Biochemist: The target is fluoroacetyl-CoA thioesterase from Clostridiaceae: MDFSKLFKIGSTYVSEYIVKLEDTANFIGNKGVVMLSTPAMIKYMEYTTLHIVDNVIPENYRPVGTKIDVEHIKPIPVNMKVIIKVTLISIEGKKLRYNVEAFNEKNCKVGFGIYEQQIVNLEQFLNK

The starting nanobody, numbered sequentially along its chain, is: EVQLLESGGGEVQPGGSLRLSCAASGFAVEDNVMSWYRQAPGKQREWVSTIYPLGVTEYAESVKGRFTISRDNAKNTLYLQMSSLRAEDTAVYYCARRLFRFTPGPSDRPLVWGQGTLVTVKP

The predicted pose of the binder on its target:
């Protein structure tokens, strides 16, 4: 199957999340920093790409993250909203590239960058 | 409220044709991965065909060249055009919507099913 025919370049999805205690730097060992951690921001960026890729790929295939290159430039406190916007910017074979952005409740950018994933056949991937 | 209502089943002679319809409500057919499944008496439900949001189609090997999946987005309706029907095509045919899988939890992707429509190909 030609995977490029399943996707529309420029497809965009926006998600909103409430920053939970387990999403904070405090939870991962940086005691007292009850702000959105960089790993949790990245987790939410990856989750948001699934709304583009999972809705269109064949059942036996999965997206697997291969590269993340982001900047995390402003904090978001626990219990506040993080807004994630992802845009599919390219497809090369089974490799997908996204522009990823994160915003606070005031629509100030708090993070941005590039996320790449590869579509793999699940059975083949698990047997390697 | 999400609903899928199949129709168009009936009795047909071998070599005949039928068109099944699946009227959908509560979501847009064109934005979803939509499939047909069938279940013959005493057998497990099996995949027949899928249409993807951008119009790519897939078919089970047993129905390739005889069945065509399509949709009418204005009527929010999925179709299965069946031709060259055989006795082994006798089954209850189900329309299915593929749901988003990535909530935290189990591996199997949930599907929303219709009630089914019976197709009988006379021996």
């Amino acid at each position: 199957m030609d995977f490029s025919k399943l996707f529309k370049i420029g497809s965009t999805y926006v998600s909103e999340y409430i920053v939970k205690l387990e999403d904070t730097a405090n939870f991962i060992g940086n005691k007292g920093v009850v702000m959105l951690s960089t790993p949790a921001m990245i987790k939410y960026m990856e989750y948001t790409t699934l709304h583009i890729v999972d809705n269109v790929i064949p059942e036996n295939y999965r997206p697997v993250g291969t590269k993340i290159d982001v900047e995390h430039i402003k904090p978001i406190p626990v219990n506040m909203k993080v807004i994630i916007k992802v845009t599919l910017i390219s497809i090369e074979g089974k490799k997908l590239r996204y522009n990823v952005e994160a915003f606070n409740e005031k629509n100030c950018k708090v993070g941005f960058g590039i996320y790449e994933q590869q579509i793999v056949n699940l059975e083949q991937f698990l047997n390697k | 409220e999400v609903q899928l209502l199949e129709s168009g089943g009936g009795e047909v002679q071998p070599g005949g044709s039928l068109r099944l319809s699946c009227a959908a409500s509560g979501f847009a057919v064109e934005d979803n991965v939509m499939s047909w499944y069938r279940q013959a008496p005493g057998k497990q439900r099996e995949w027949v065909s899928t249409i993807y949001p951008l119009g790519v189609t897939e078919y089970a090997e047993s129905v390739k060249g005889r069945f065509t999946i399509s949709r009418d987005n204005a009527k929010n309706t999925l179709y299965l055009q069946m031709s060259s029907l055989r006795a082994e095509d006798t089954a209850v045919y189900y329309c299915a919507r593929r749901l988003f899988r990535f909530t935290p939890g189990p591996s199997d992707r949930p599907l929303v099913w219709g009630q089914g429509t019976l197709v009988t190909v006379k021996p």

Structural biologist: Every structure and binding outcome here is computed rather than measured.

Biochemist: Does P53L/R109H damage binding to the target?

Structural biologist: It does; predicted binding suffers badly. Binder P53, in CDR2, rests against target V56, while binder R109 has no steady partner. The variant cannot be placed reliably, so its contacts are unknown. Losing proline may loosen the loop, but either mutation could be responsible.

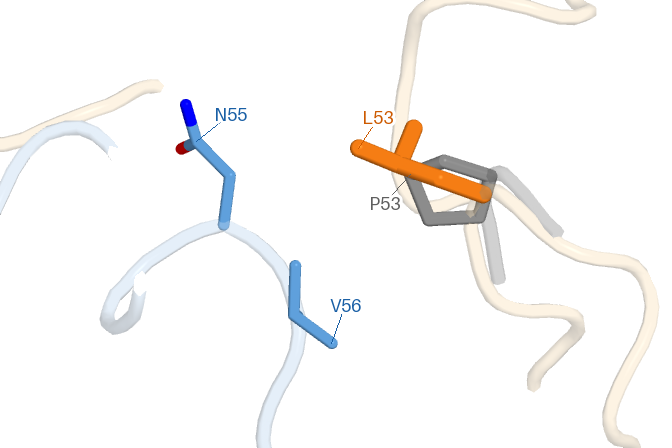
P53L beside target N55 and V56, with the old side chain gray, the new one orange and target residues blue. The close-ups each come from a single predicted structure, whose polar contacts are dashed; some don't hold up in repeat predictions, and the text doesn't count them.

Biochemist: Can E58D/R98K/R101K be regarded as beneficial?

Structural biologist: No, it is predicted to be very detrimental, with no dependable pose. Binder E58 touches target M1. In CDR3, R98 hydrogen-bonds to the backbone of target D54 and I57 and forms a salt bridge with E59, while binder R101 pairs with target D54 and E59. All the charges are preserved, so reach and hydrogen-bond geometry probably matter.

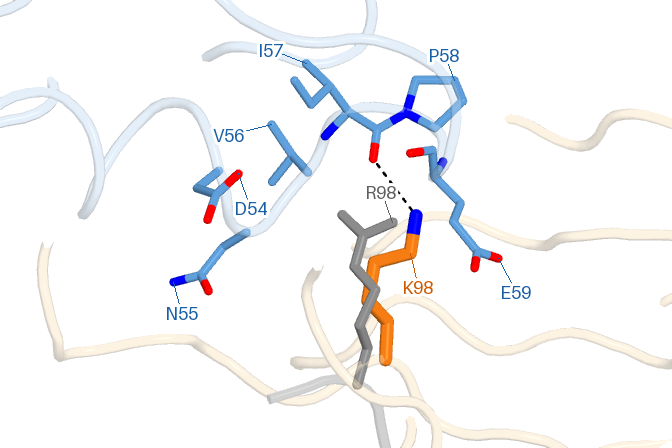
R98K beside target D54, I57 and E59.

Biochemist: With R98L/F100Y/R101F, would the binder hold on more firmly?

Structural biologist: No, far less firmly in the prediction, which finds no convincing placement. Leucine and phenylalanine cannot replace the arginines' salt bridges, and tyrosine adds a hydroxyl where binder F100 lies against target L50, H51 and D54. Removing positive charge opposite an acidic patch is a plausible cause.

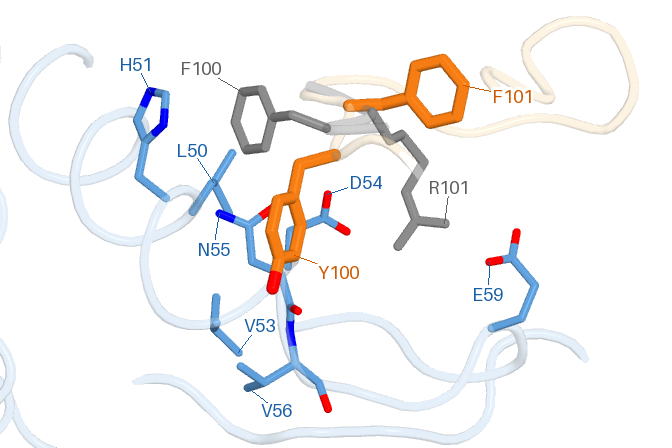
R101F and F100Y, laid onto the earlier pose, near target L50, H51, D54 and E59.

Biochemist: If the binder carried L99V/T103S/D108E, would binding get stronger?

Structural biologist: No, predicted binding would stay about the same. None of these CDR3 positions touches the target steadily, before or after. Elsewhere, binder R101 lets go of target D54, binder F102 gains target Y17, and binder R109 hydrogen-bonds to the backbone of target P58 and Y61. These shifts may cancel out. The starting design remains the incumbent.

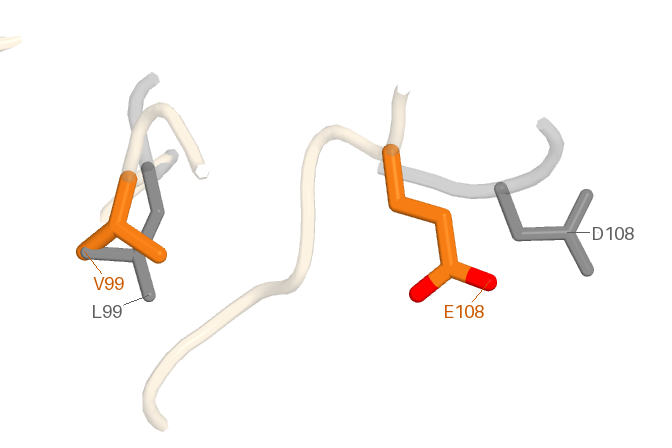
D108E and L99V, with the old binder laid onto the new pose and no target residue close enough to draw.

Biochemist: Tell me whether F100P/D108E damages binding.

Structural biologist: It doesn't; predicted binding improves, and this becomes the incumbent. The mutated residues hardly explain why: P100 trades the phenylalanine's packing for a brush with target N55, and E108 only grazes target E59. Binder F102 also loses target L50 and D54. However, binder R109 gains hydrogen bonds involving backbone with target D54 and E59, so a rearranged loop may be responsible.

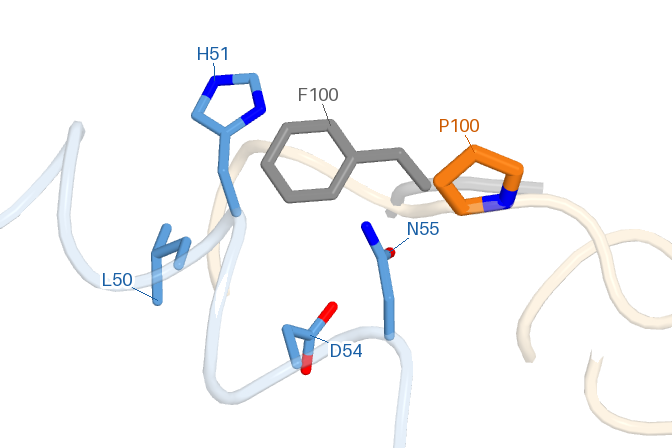
F100P beside target L50, H51, D54 and N55.

Biochemist: On that background, is L99V/P100F/P104G beneficial?

Structural biologist: Yes, the predicted benefit is large, making this the new incumbent. Restored F100 covers target L50, H51, D54 and N55. Where binder P104 leaned on target L50, G104 makes a backbone hydrogen bond to target Y47. Binder F102 settles against target Y47 and L50, and binder S107 hydrogen-bonds to target D54, which loses its salt bridge with binder R101. V99 has no steady contact. Glycine may let the loop seat both aromatic rings, though no mutation is tested alone.

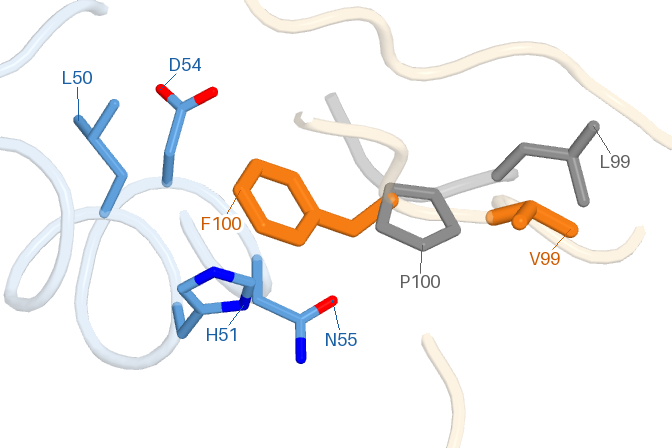
P100F and L99V, with target L50, H51, D54 and N55.

Biochemist: Would L54F/F100M give a firmer hold?

Structural biologist: No, a much weaker one is predicted, without a trustworthy pose. In the incumbent, binder L54 fits against target L6, F7 and K8, and binder F100 lies on the helix around target H51. Both replacements are hydrophobic, which suggests that shape matters at one or both sites.

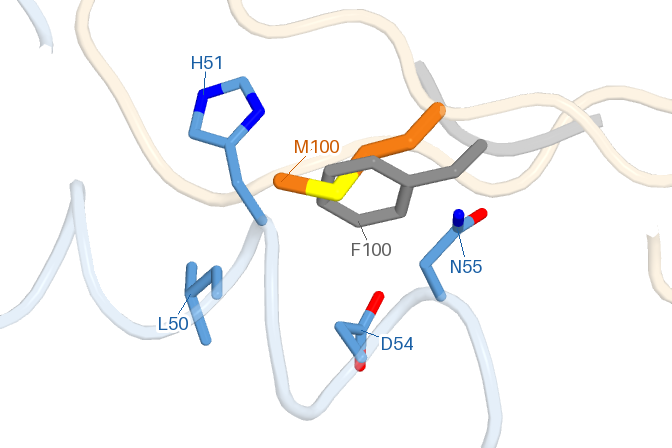
F100M beside target L50, H51, D54 and N55.

Biochemist: If it carried Y52L/L54H/G104Y, would binding strengthen?

Structural biologist: No, it is expected to weaken sharply, and no clear pose emerges. Binder Y52 spans target M1, L6, V56 and P58, a surface leucine may cover poorly. Histidine makes binder position 54 more polar, and tyrosine at 104 could restrict the backbone that bonds to target Y47.

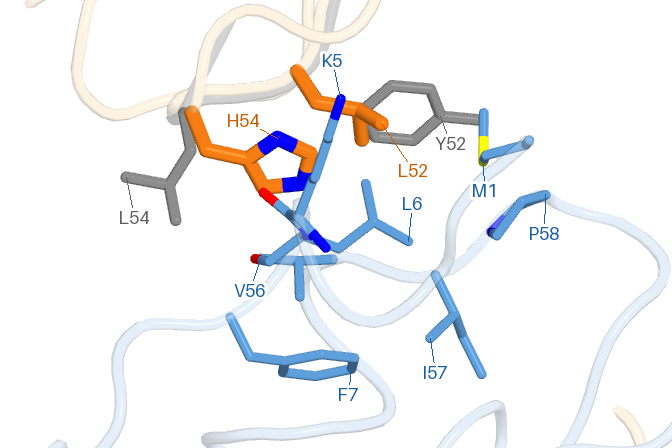
Y52L and L54H, laid onto the earlier pose, near target M1, L6, F7, V56 and P58.

Biochemist: Does V33L/F100Q harm binding?

Structural biologist: It does; computed binding falls steeply, leaving the placement uncertain. Binder V33, in CDR1, only skims target N55 and V56. Leucine might crowd that spot, while glutamine gives up the flat ring that binder F100 presents to the target helix.

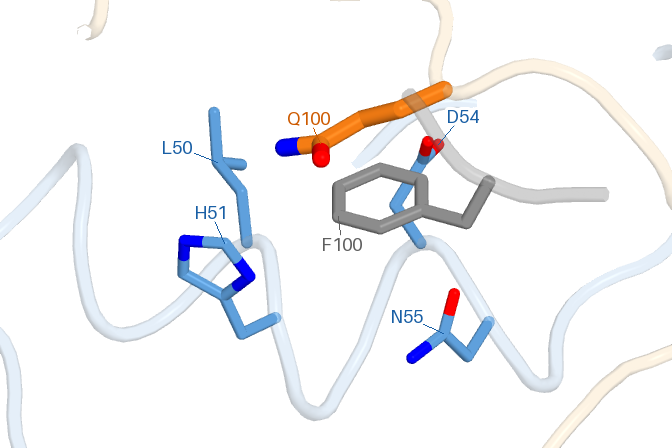
F100Q beside target L50, H51, D54 and N55.

Biochemist: Can L54D/S107N be counted as helpful?

Structural biologist: No, it is modelled as very harmful, with no reliable complex. Aspartate would bring a charge against hydrophobic target L6 and F7, which is usually costly. Asparagine may also fail to reproduce the hydrogen bond from binder S107 to target D54.

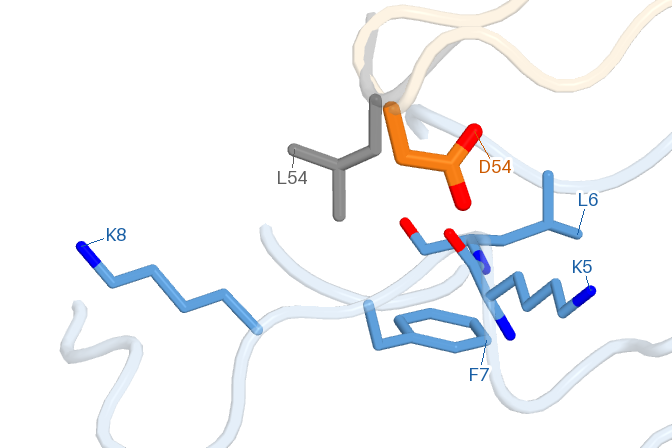
L54D, laid onto the earlier pose, near target K5, L6, F7 and K8.

Biochemist: With L54T/S107R instead, would the grip be firmer?

Structural biologist: No, the predicted grip is far weaker, and the new contacts cannot be read with confidence. Threonine offers target L6 and F7 less hydrophobic surface than leucine does. Arginine could in principle pair with target D54, but may be too long for the place serine occupies.

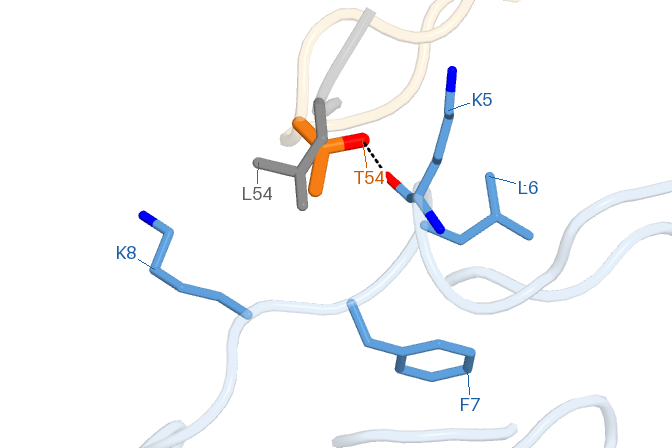
L54T beside target K5, L6, F7 and K8.

Biochemist: Would binding get stronger with L54Q/V56W/G104Q?

Structural biologist: No, it would weaken greatly according to the prediction, which settles on no pose. The binder's V56 nestles against target M1, K5 and L6, where tryptophan may be too bulky. The glutamines could also cost hydrophobic packing at binder position 54 and backbone freedom at 104.

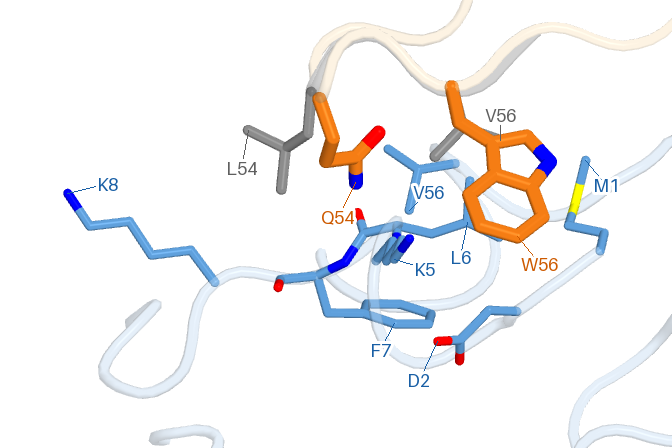
L54Q and V56W, laid onto the earlier pose, near target M1, K5, L6, F7 and K8.

Biochemist: Assess whether F100R/G104P/S107N damages binding.

Structural biologist: It does; modelled binding suffers severely. Of the phenylalanine's partners, R100 keeps only target N55. P104 loses the bond to target Y47, and N107 touches target L122 instead of bonding to D54. Binder F102 shifts from target Y47 and L50 to H51, and binder R98 loses its bond to the backbone of target N55. The disturbance seems to spread through CDR3.

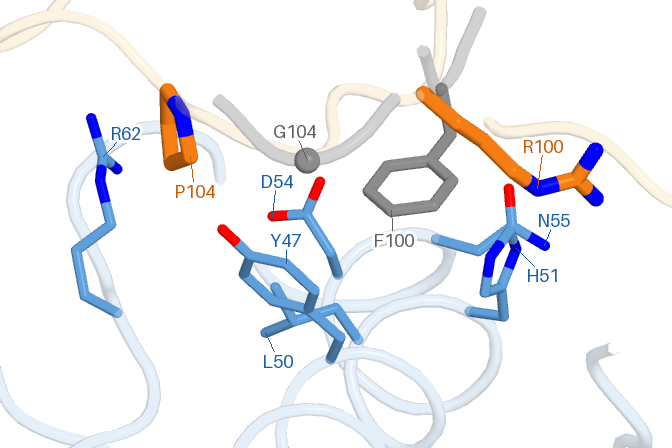
F100R and G104P near target Y47, L50, H51, D54 and N55.

Biochemist: Is Y52F/V56A/F100R beneficial for engaging the target?

Structural biologist: No, it is predicted to be strongly detrimental, and no credible pose remains. Binder position 52 loses its hydroxyl, alanine offers less surface to target M1, K5 and L6, and arginine replaces the ring beside target L50. Their separate effects cannot be untangled.

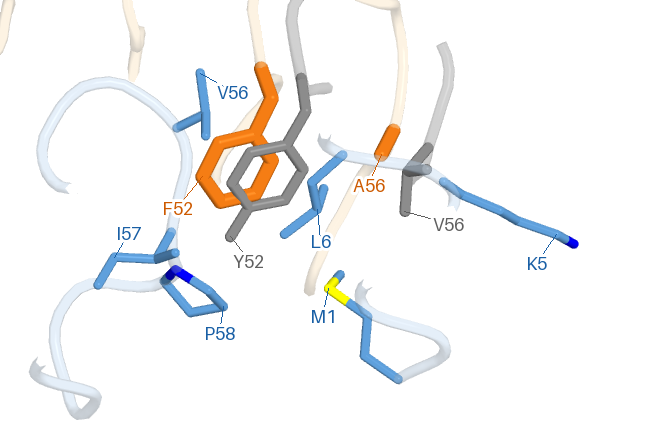
Y52F and V56A near target M1, K5, L6, V56 and P58.

Biochemist: With just F100R/G104P, would the binder hold more firmly?

Structural biologist: No, far less firmly in the model. R100 touches target H51 and N55 and hydrogen-bonds to the H51 backbone, but gives up L50 and D54. P104 rests on target Y47 without glycine's hydrogen bond. Binder R101 regains its salt bridge with target D54, yet binder F102 again leaves target Y47 and L50. This pair is therefore damaging even without S107N.

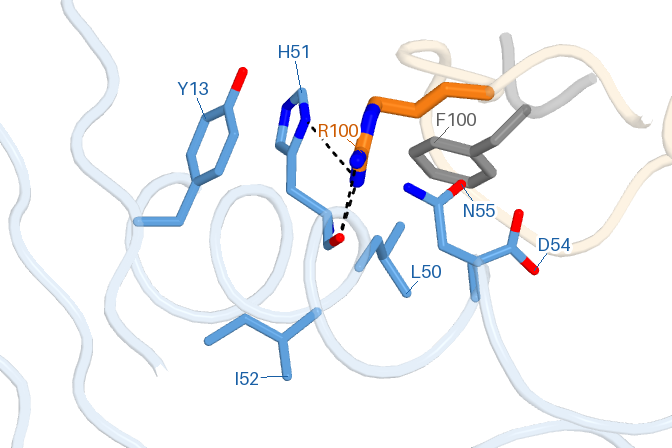
F100R beside target L50, H51, D54 and N55.

Biochemist: Which design comes out best overall?

Structural biologist: The incumbent, carrying L99V/P104G/D108E relative to the start, with F100 restored. Its predicted binding is far better than the starting design's, and its interface is modelled with confidence. Its sequence is: EVQLLESGGGEVQPGGSLRLSCAASGFAVEDNVMSWYRQAPGKQREWVSTIYPLGVTEYAESVKGRFTISRDNAKNTLYLQMSSLRAEDTAVYYCARRVFRFTGGPSERPLVWGQGTLVTVKP

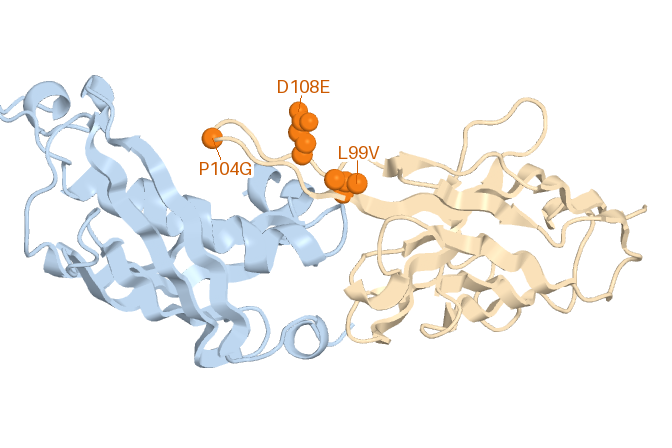
The final complex, with the target pale blue, the binder pale orange and side chains that differ from the start as orange spheres.

Biochemist: What does this target want from a binder?

Structural biologist: The predictions favor closely fitted packing from CDR2: aromatic Y52, compact P53, and aliphatic L54 and V56, against the target's N-terminal stretch and its V56 and P58. In CDR3 they favor aromatic F100 and F102 along the target helix from Y47 to N55, with glycine at 104 offering its backbone to target Y47. Proline at 100 works in one background, so that ring is not indispensable.

Around the target's acidic D54 and E59, they favor arginines at binder positions 98 and 109, which combine salt bridges with hydrogen bonds to the target backbone, and a small hydroxyl at 107. They disfavor variants that put polar or bulkier residues at binder position 54, resize its V56, replace R98, or combine R100 with P104. Since every variant carries several mutations, those warnings apply most securely to the combinations tried.